# Designing a minibinder for a gene transfer agent NlpC/P60 family peptidase from Hyphomicrobiales

Target sequence: MPQPDAIVQCARGWLGTPYHHQGSVRGAGCDCLGLIRGVWRALYGPEPEAMPPYSRDWGNATGSETLIAAACRHLVPLGSVSDALAGDVLVFRMRDKGVAKHAGILADGDHMIHAQEGLGVVEVPLGVWWRRRAVAAFRFPDDK

Starting binder: DDYESKYQADLYFYPFKGKTYMIAVRKDGSFKVLPSPDEDYVSDEDIEEVRKILSNSDLKEIFQ

In silico complex, binder last:
Amino acid sequence: MPQPDAIVQCARGWLGTPYHHQGSVRGAGCDCLGLIRGVWRALYGPEPEAMPPYSRDWGNATGSETLIAAACRHLVPLGSVSDALAGDVLVFRMRDKGVAKHAGILADGDHMIHAQEGLGVVEVPLGVWWRRRAVAAFRFPDDK
Amino acid sequence: DDYESKYQADLYFYPFKGKTYMIAVRKDGSFKVLPSPDEDYVSDEDIEEVRKILSNSDLKEIFQ
């Protein structure tokens, strides 16, 4: 079973990684999904499926919940966002009619580690603005 | 290096001319103006205008 502390420390190893669409290389570049993929690789080794190319507005143009669907295939869905603990993945919807297309890793102290366009990978307080937009939560599985 | 000053930021959301901007403020008081994640497009001119406004302001008073 991956320990919450180990997951958070792994994610913190990505701090300062520049933002790069579709990237998943610690220190060199990642996007929000690329951070989560990097933590996956540290925990389990190779990723279970190849990521198809996606646009910057991925999912929004078609209304497809591509991020949530991928998370459901590979992570353990939680019953509610309020069940999330340190080490869990939060998924966000930025617009009422958009799809969920942002994600981050919850850390201790009500912080989140995420890759933000314009900032790279940073740790930020999980404030009301983010909490209001959180729509799903997932846990890294015990074994893969 | 100081972990909090290098890798942490407080995030604030600032409305301006019908759009929302995300303001990342670091421990040393430096800040960056970005489009809010829910905005499709903001111009570089508008970002700079917000930056100038906030550079001349007390951020604690604006964001309380």
């Amino acid at each position: 079973m991956p320990q919450p502390d180990a997951i958070v420390q792994c994610a913190r190893g990505w701090l300062g990684t520049p933002y790069h669409h579709q990237g998943s290389v610690r220190g060199a570049g990642c996007d929000c999904l690329g951070l989560i993929r990097g933590v996956w690789r540290a925990l389990y080794g190779p990723e279970p499926e190849a990521m198809p190319p996606y646009s910057r507005d991925w999912g929004n143009a078609t209304g497809s919940e591509t991020l949530i669907a991928a998370a459901c295939r590979h992570l353990v869905p939680l019953g509610s966002v309020s069940d999330a603990l340190a080490g869990d993945v939060l998924v966000f919807r930025m617009r009422d009619k958009g799809v969920a297309k942002h994600a981050g890793i919850l850390a201790d102290g009500d912080h989140m580690i995420h890759a933000q366009e314009g900032l790279g990978v940073v740790e930020v307080p999980l404030g009301v603005w983010w909490r209001r937009r959180a729509v799903a939560a997932f846990r890294f599985p015990d074994d893969k | 290096d100081d972990y909090e000053s290098k890798y942490q930021a407080d995030l604030y959301f600032y409305p301006f001319k019908g759009k929302t901007y995300m303001i990342a403020v670091r421990k040393d008081g430096s800040f960056k103006v970005l489009p809010s994640p829910d905005e499709d497009y903001v111009s570089d001119e508008d970002i700079e205008e917000v930056r100038k406004i906030l550079s001349n302001s007390d951020l604690k008073e604006i964001f309380q």

All structures and binding effects here come from computation rather than measurement.

## Step 1: Y3F and E39S

With Y3F and E39S, affinity for the target will probably stay put. In the binder's first helix, Phe3 only grazes target Arg12 and Leu15, as Tyr3 does. Loop residue Ser39 adds a backbone hydrogen bond to target Arg95, to no evident benefit. The starting design remains the incumbent.

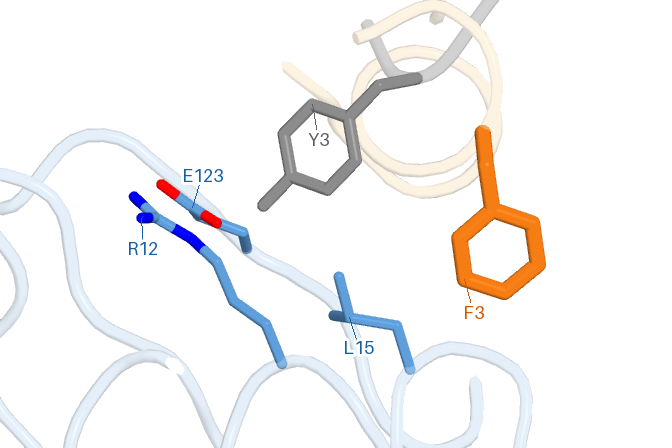
Y3F near target Arg12, Leu15 and Glu123, with the old side chain gray, the new one orange and target residues blue. The close-ups each come from a single predicted structure, whose polar contacts are dashed; only those that persist from model to model count as bonds in the text.

## Step 2: Y3F, L11F and L34I

In silico, Y3F, L11F and L34I should sharply lower affinity. No reliable pose emerges, and the incumbent stands. In its first strand, Leu11 rests against target Val124 and Trp130; in its third, Leu34 meets target Gly118 and Leu119. Since Y3F appeared tolerated earlier, the reshaped leucine positions are the likelier cause.

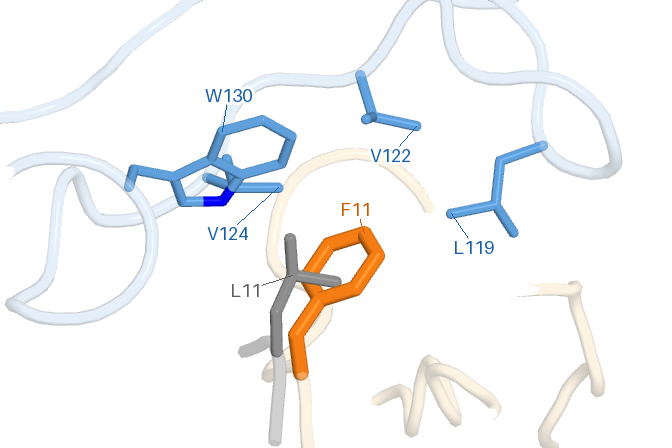
L11F with target Leu119, Val122, Val124 and Trp130.

## Step 3: L11M and S36Q

The short version for L11M and S36Q: likely worse binding. Methionine keeps binder position 11 hydrophobic but is longer and more flexible, while glutamine enlarges a loop serine that just brushes target Trp129. The pose is too uncertain to separate their effects, and both are dropped.

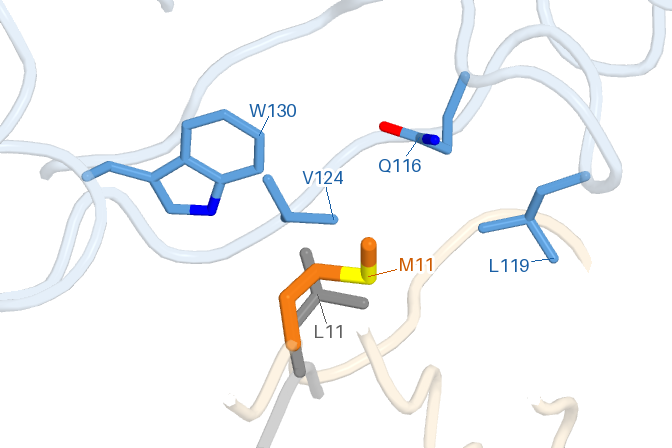
L11M with target Gln116, Leu119, Val124 and Trp130.

## Step 4: L11F and R26P

Given L11F and R26P, affinity will probably fall steeply. No dependable pose is found, and neither is kept. Phenylalanine may crowd the space by target Val124 and Trp130. Binder Arg26 only skims target Leu119 and Val122, but proline removes a backbone NH and could disturb the second strand.

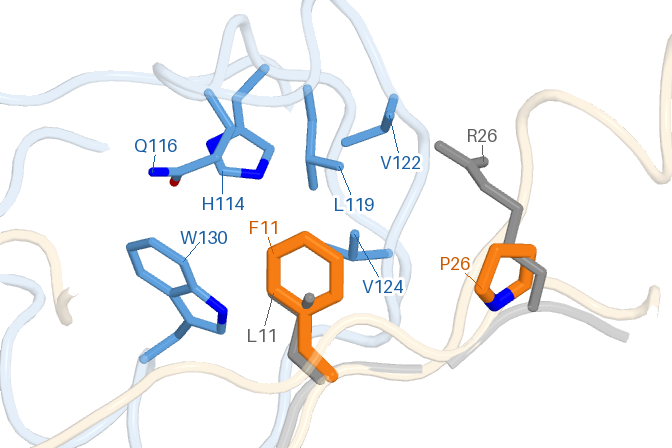
L11F and R26P with target His114, Gln116, Leu119, Val122, Val124 and Trp130.

## Step 5: L11H and E39Q

In silico, L11H and E39Q should lower affinity. The binder's placement becomes uncertain, so the incumbent stays. Its Glu39 has no stable target contact to lose, which points suspicion at His11, a polar ring replacing a leucine on a hydrophobic patch.

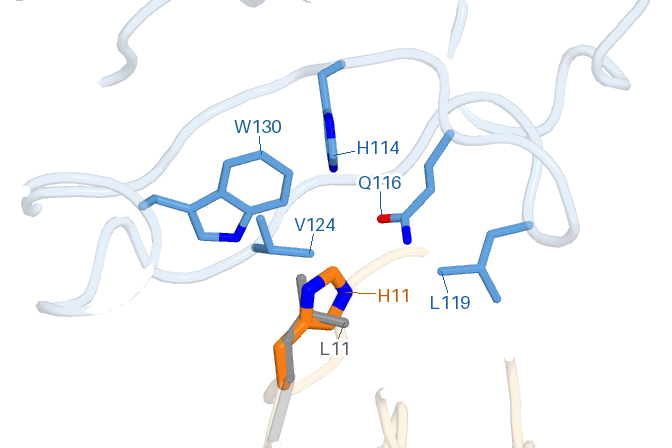
L11H with target His114, Gln116, Leu119, Val124 and Trp130.

## Step 6: E4Y

The short version for E4Y: likely better binding. Glu4, in the binder's first helix, makes no lasting contact, whereas Tyr4 lies against target Leu15. Covering that hydrophobic side chain with an aromatic ring plausibly explains the gain. This design becomes the incumbent.

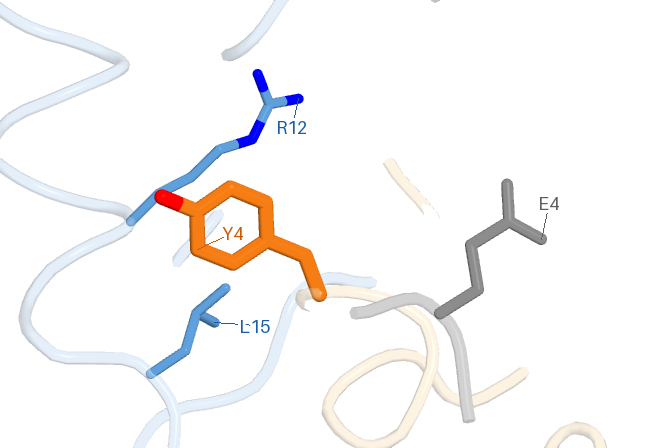
E4Y with target Arg12 and Leu15, the old binder superimposed on the new pose.

## Step 7: Q8N and D10Q

With Q8N and D10Q in the first strand, affinity will probably decrease. Binder Gln8 packs against target Glu123, but the shorter Asn8 only grazes Glu123 and His111. Binder Gln10 fits more closely against target Pro125 than Asp10 does, yet the lost reach at position 8 may matter more. Both are discarded.

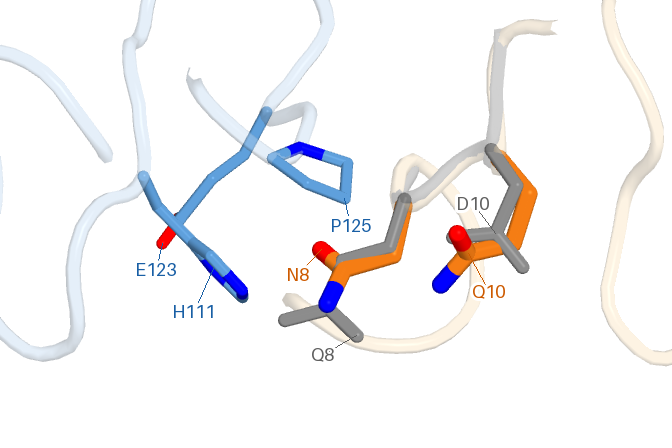
Q8N and D10Q with target His111, Glu123 and Pro125.

## Step 8: A24F

In silico, A24F should lower affinity. On the binder's second strand, Ala24 touches target Leu119, while Phe24 also reaches Gln116 and Val124. Other binder residues adjust: Lys32 trades its hydrogen bond to the target Gly118 backbone for packing on Leu119, Leu34 shifts from Leu119 to Gln116, and Asp38 leaves target Met94. These losses may outweigh the ring's wider coverage. The incumbent holds.

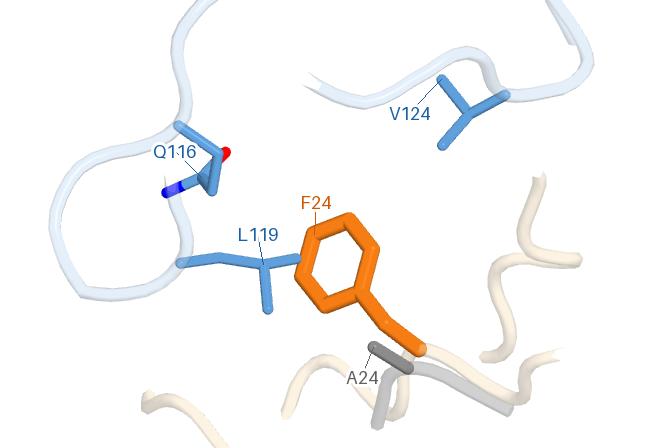
A24F with target Gln116, Leu119 and Val124.

## Step 9: Y3Q and S5E

The short version for Y3Q and S5E: likely better binding. Neither position in the binder's first helix engages the target steadily, before or after, so contacts do not explain the gain. Both mutations join Tyr4 in the new incumbent.

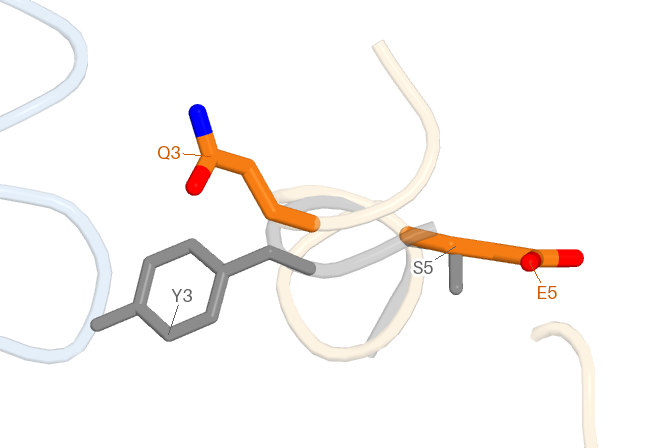
Y3Q and S5E, with no target residue near enough to draw.

## Step 10: P37S and D38M

In the event of P37S and D38M, affinity will probably plummet. The binder's loop residue Pro37 nestles against target Met94, Trp129 and Trp130; Ser37 keeps only Met94. Binder Met38 still touches Trp129 but gives up Asp38's contact with Met94 and its salt bridge to target Arg133. New hydrogen bonds, from the Met38 backbone to target Arg95 and from binder Tyr4 to target Gln9, apparently cannot compensate. Neither mutation is retained.

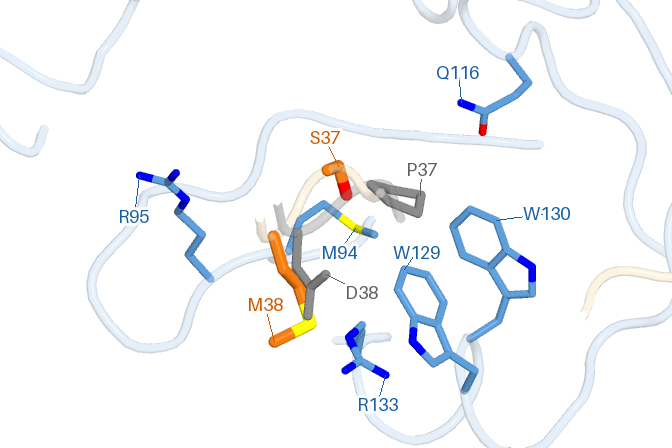
P37S and D38M with target Met94, Arg95, Gln116, Trp129, Trp130 and Arg133.

## Step 11: F13L and A24I

In silico, F13L and A24I should greatly lower affinity. Leucine removes the first-strand aromatic ring that meets target Trp129, and isoleucine adds branched bulk beside target Leu119. Without a trustworthy pose, either could be responsible. The incumbent is unchanged.

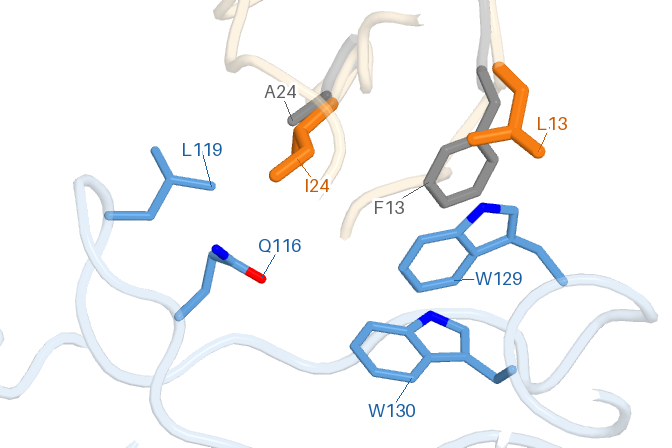
F13L and A24I with target Gln116, Leu119, Trp129 and Trp130.

## Step 12: T20S, R26F and S55E

The short version for T20S, R26F and S55E: likely better binding. Binder Phe26 settles onto target Leu119, which Arg26 hardly reaches, although binder Lys32 loses its hydrogen bond to target Gly118. Binder positions 20 (second strand) and 55 (second helix) make no steady contact. The hydrophobic packing is the most visible explanation, but it is not tested alone. All three enter the incumbent.

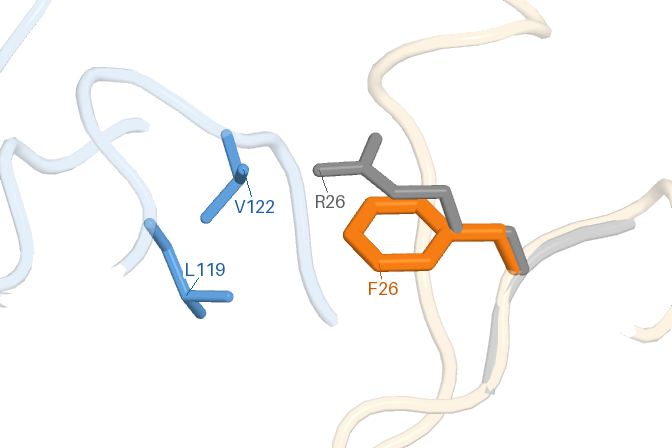
R26F with target Leu119 and Val122.

## Step 13: L11M and S36F

With L11M and S36F, affinity will probably drop substantially. As in step 3, changing binder Leu11 and Ser36 together leaves no credible pose. Methionine may fit target Val124 and Trp130 poorly, or the loop may lack room beside target Trp129. Both are set aside.

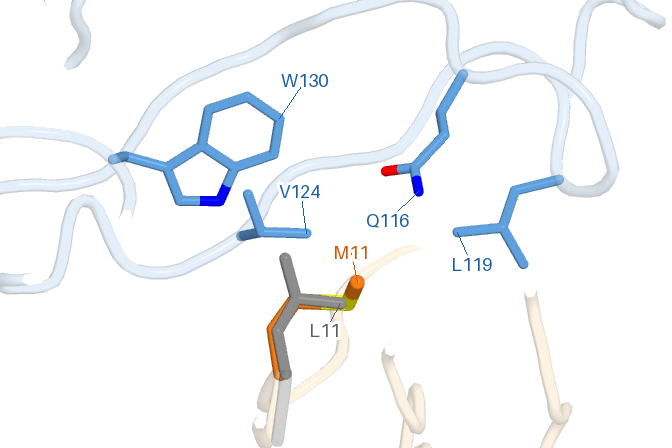
L11M with target Gln116, Leu119, Val124 and Trp130.

## Step 14: F13H

In silico, F13H should lower affinity by a wide margin. Binder His13 still meets target Trp129, but binder Met22 moves from target Gln116 to Trp129, Pro37 loses target Trp130, and Asp38 loses Trp129. Phenylalanine's larger, nonpolar ring seems to organize this cluster in a way histidine cannot. The incumbent keeps Phe13.

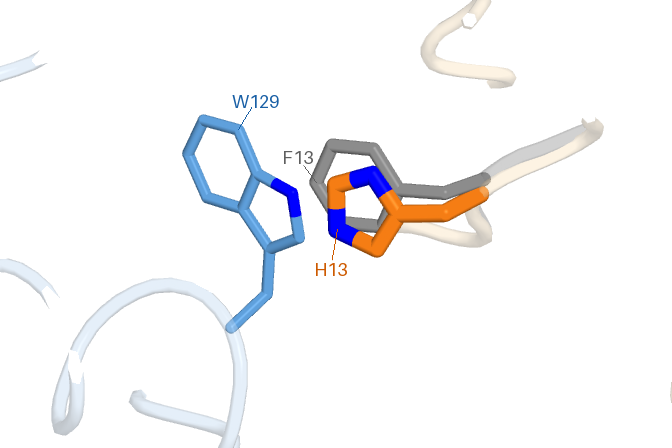
F13H with target Trp129.

## Step 15: Q8R and A24F

The short version for Q8R and A24F: likely better binding. Binder Gln8 by now only brushes target Glu123; Arg8 packs against it and forms a salt bridge, despite the like charge of target Arg12 nearby. Binder Phe24 again spans target Gln116, Leu119 and Val124. Meanwhile binder Leu34 shifts from Leu119 to Gln116, Leu11 loses target Trp130, and Asp38 loses target Met94.

Because A24F alone was unfavorable in step 8, the salt bridge may supply the gain. However, the background now includes Phe26 and already lacks the Lys32 hydrogen bond, so Phe24 may also cost less here. The pair is carried into the incumbent.

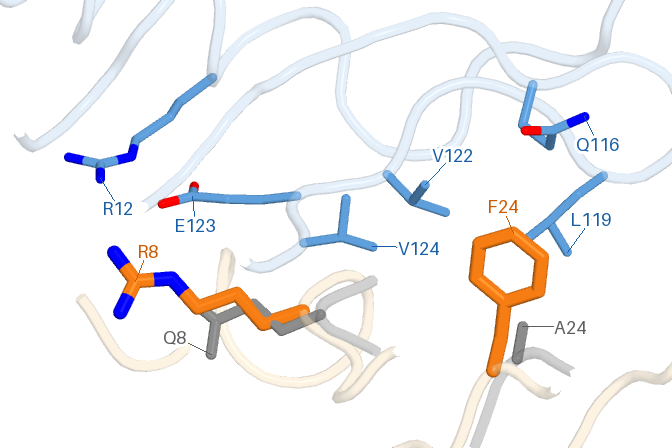
Q8R and A24F with target Arg12, Gln116, Leu119, Val122, Glu123 and Val124.

## Step 16: Y7P, A9M and L34R

Given Y7P, A9M and L34R, affinity will probably decrease severely. Tyr7, in the binder's first helix, covers target Leu15 and Gly16 and makes a backbone hydrogen bond with Glu123. Pro7 does neither, a plausible source of the damage. Binder Met9 preserves Ala9's backbone bond to Glu123 and adds target Val122, while Arg34 keeps target Gly118 but loses Gln116. Binder Phe26 also leaves target Leu119. New contacts from binder Arg8 to target Asp108 and His111, and from Asp38 to target Met94, appear insufficient. The incumbent stays.

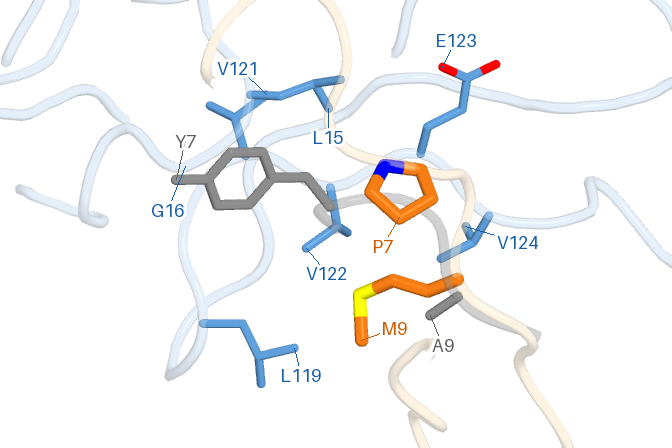
Y7P and A9M with target Leu15, Gly16, Leu119, Val121, Val122, Glu123 and Val124.

## Step 17: L34Y and P37V

In silico, L34Y and P37V should reduce affinity greatly. Binder Tyr34 hydrogen-bonds to the target Gly118 backbone and reaches Leu119, but both it and binder Met22 lose target Gln116. Binder Val37 holds target Met94 and Trp129 but not Trp130. Although binder Leu11 regains Trp130 and Glu39 adds a backbone bond to target Arg95, losing the Gln116 packing or proline's rigidity may cost more. Neither mutation is kept.

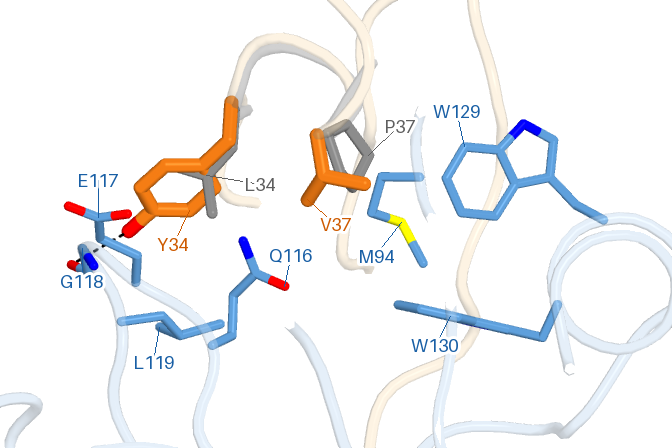
L34Y and P37V with target Met94, Gln116, Glu117, Gly118, Leu119, Trp129 and Trp130.

## The final design

The best design comes from step 15 and carries Y3Q, E4Y, S5E, Q8R, T20S, A24F, R26F and S55E. It is predicted to bind far better than the starting design, with a confidently modelled interface.

Final binder: DDQYEKYRADLYFYPFKGKSYMIFVFKDGSFKVLPSPDEDYVSDEDIEEVRKILENSDLKEIFQ

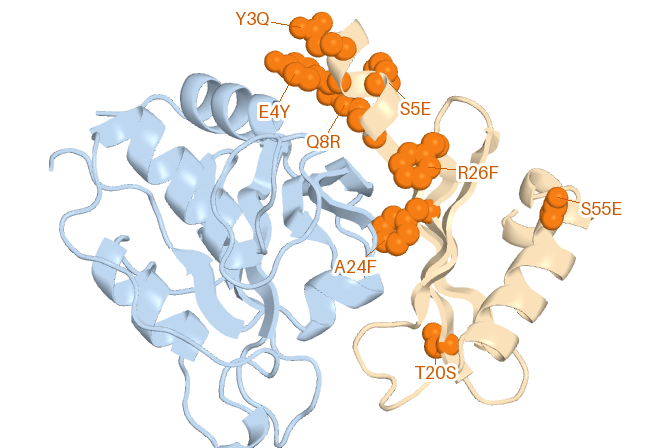
The final complex, with the target pale blue, the binder pale orange and side chains that differ from the start as orange spheres.

## What this target wants

The predictions favor a binder whose backbone pairs with target Glu123 through positions 7 and 9, with a long, positive side chain, Arg8, meeting the same glutamate. Aromatic binder residues Tyr4 and Tyr7 cover target Leu15.

Along the target's strands, the predictions favor hydrophobic cover: binder Leu11 on Val124, Phe26 on Leu119 and Val122, and Met22 and Leu34 on Gln116. Binder Phe24 sits among these, though its benefit depends on context, if it helps at all. Target Trp129 pairs best with binder Phe13 and Pro37, the latter also meeting Met94 and Trp130. Acidic binder residues Asp38 and Asp40 complement target Arg133 and Arg95, respectively.

The predictions argue against histidine at binder position 13, proline at 7 or 26, and replacing Leu11, Leu34, Pro37 or Asp38. Only the first of these warnings rests on an isolated mutation; the others are inferred from combinations. They also discourage adding contacts at the expense of the packing around target Trp129.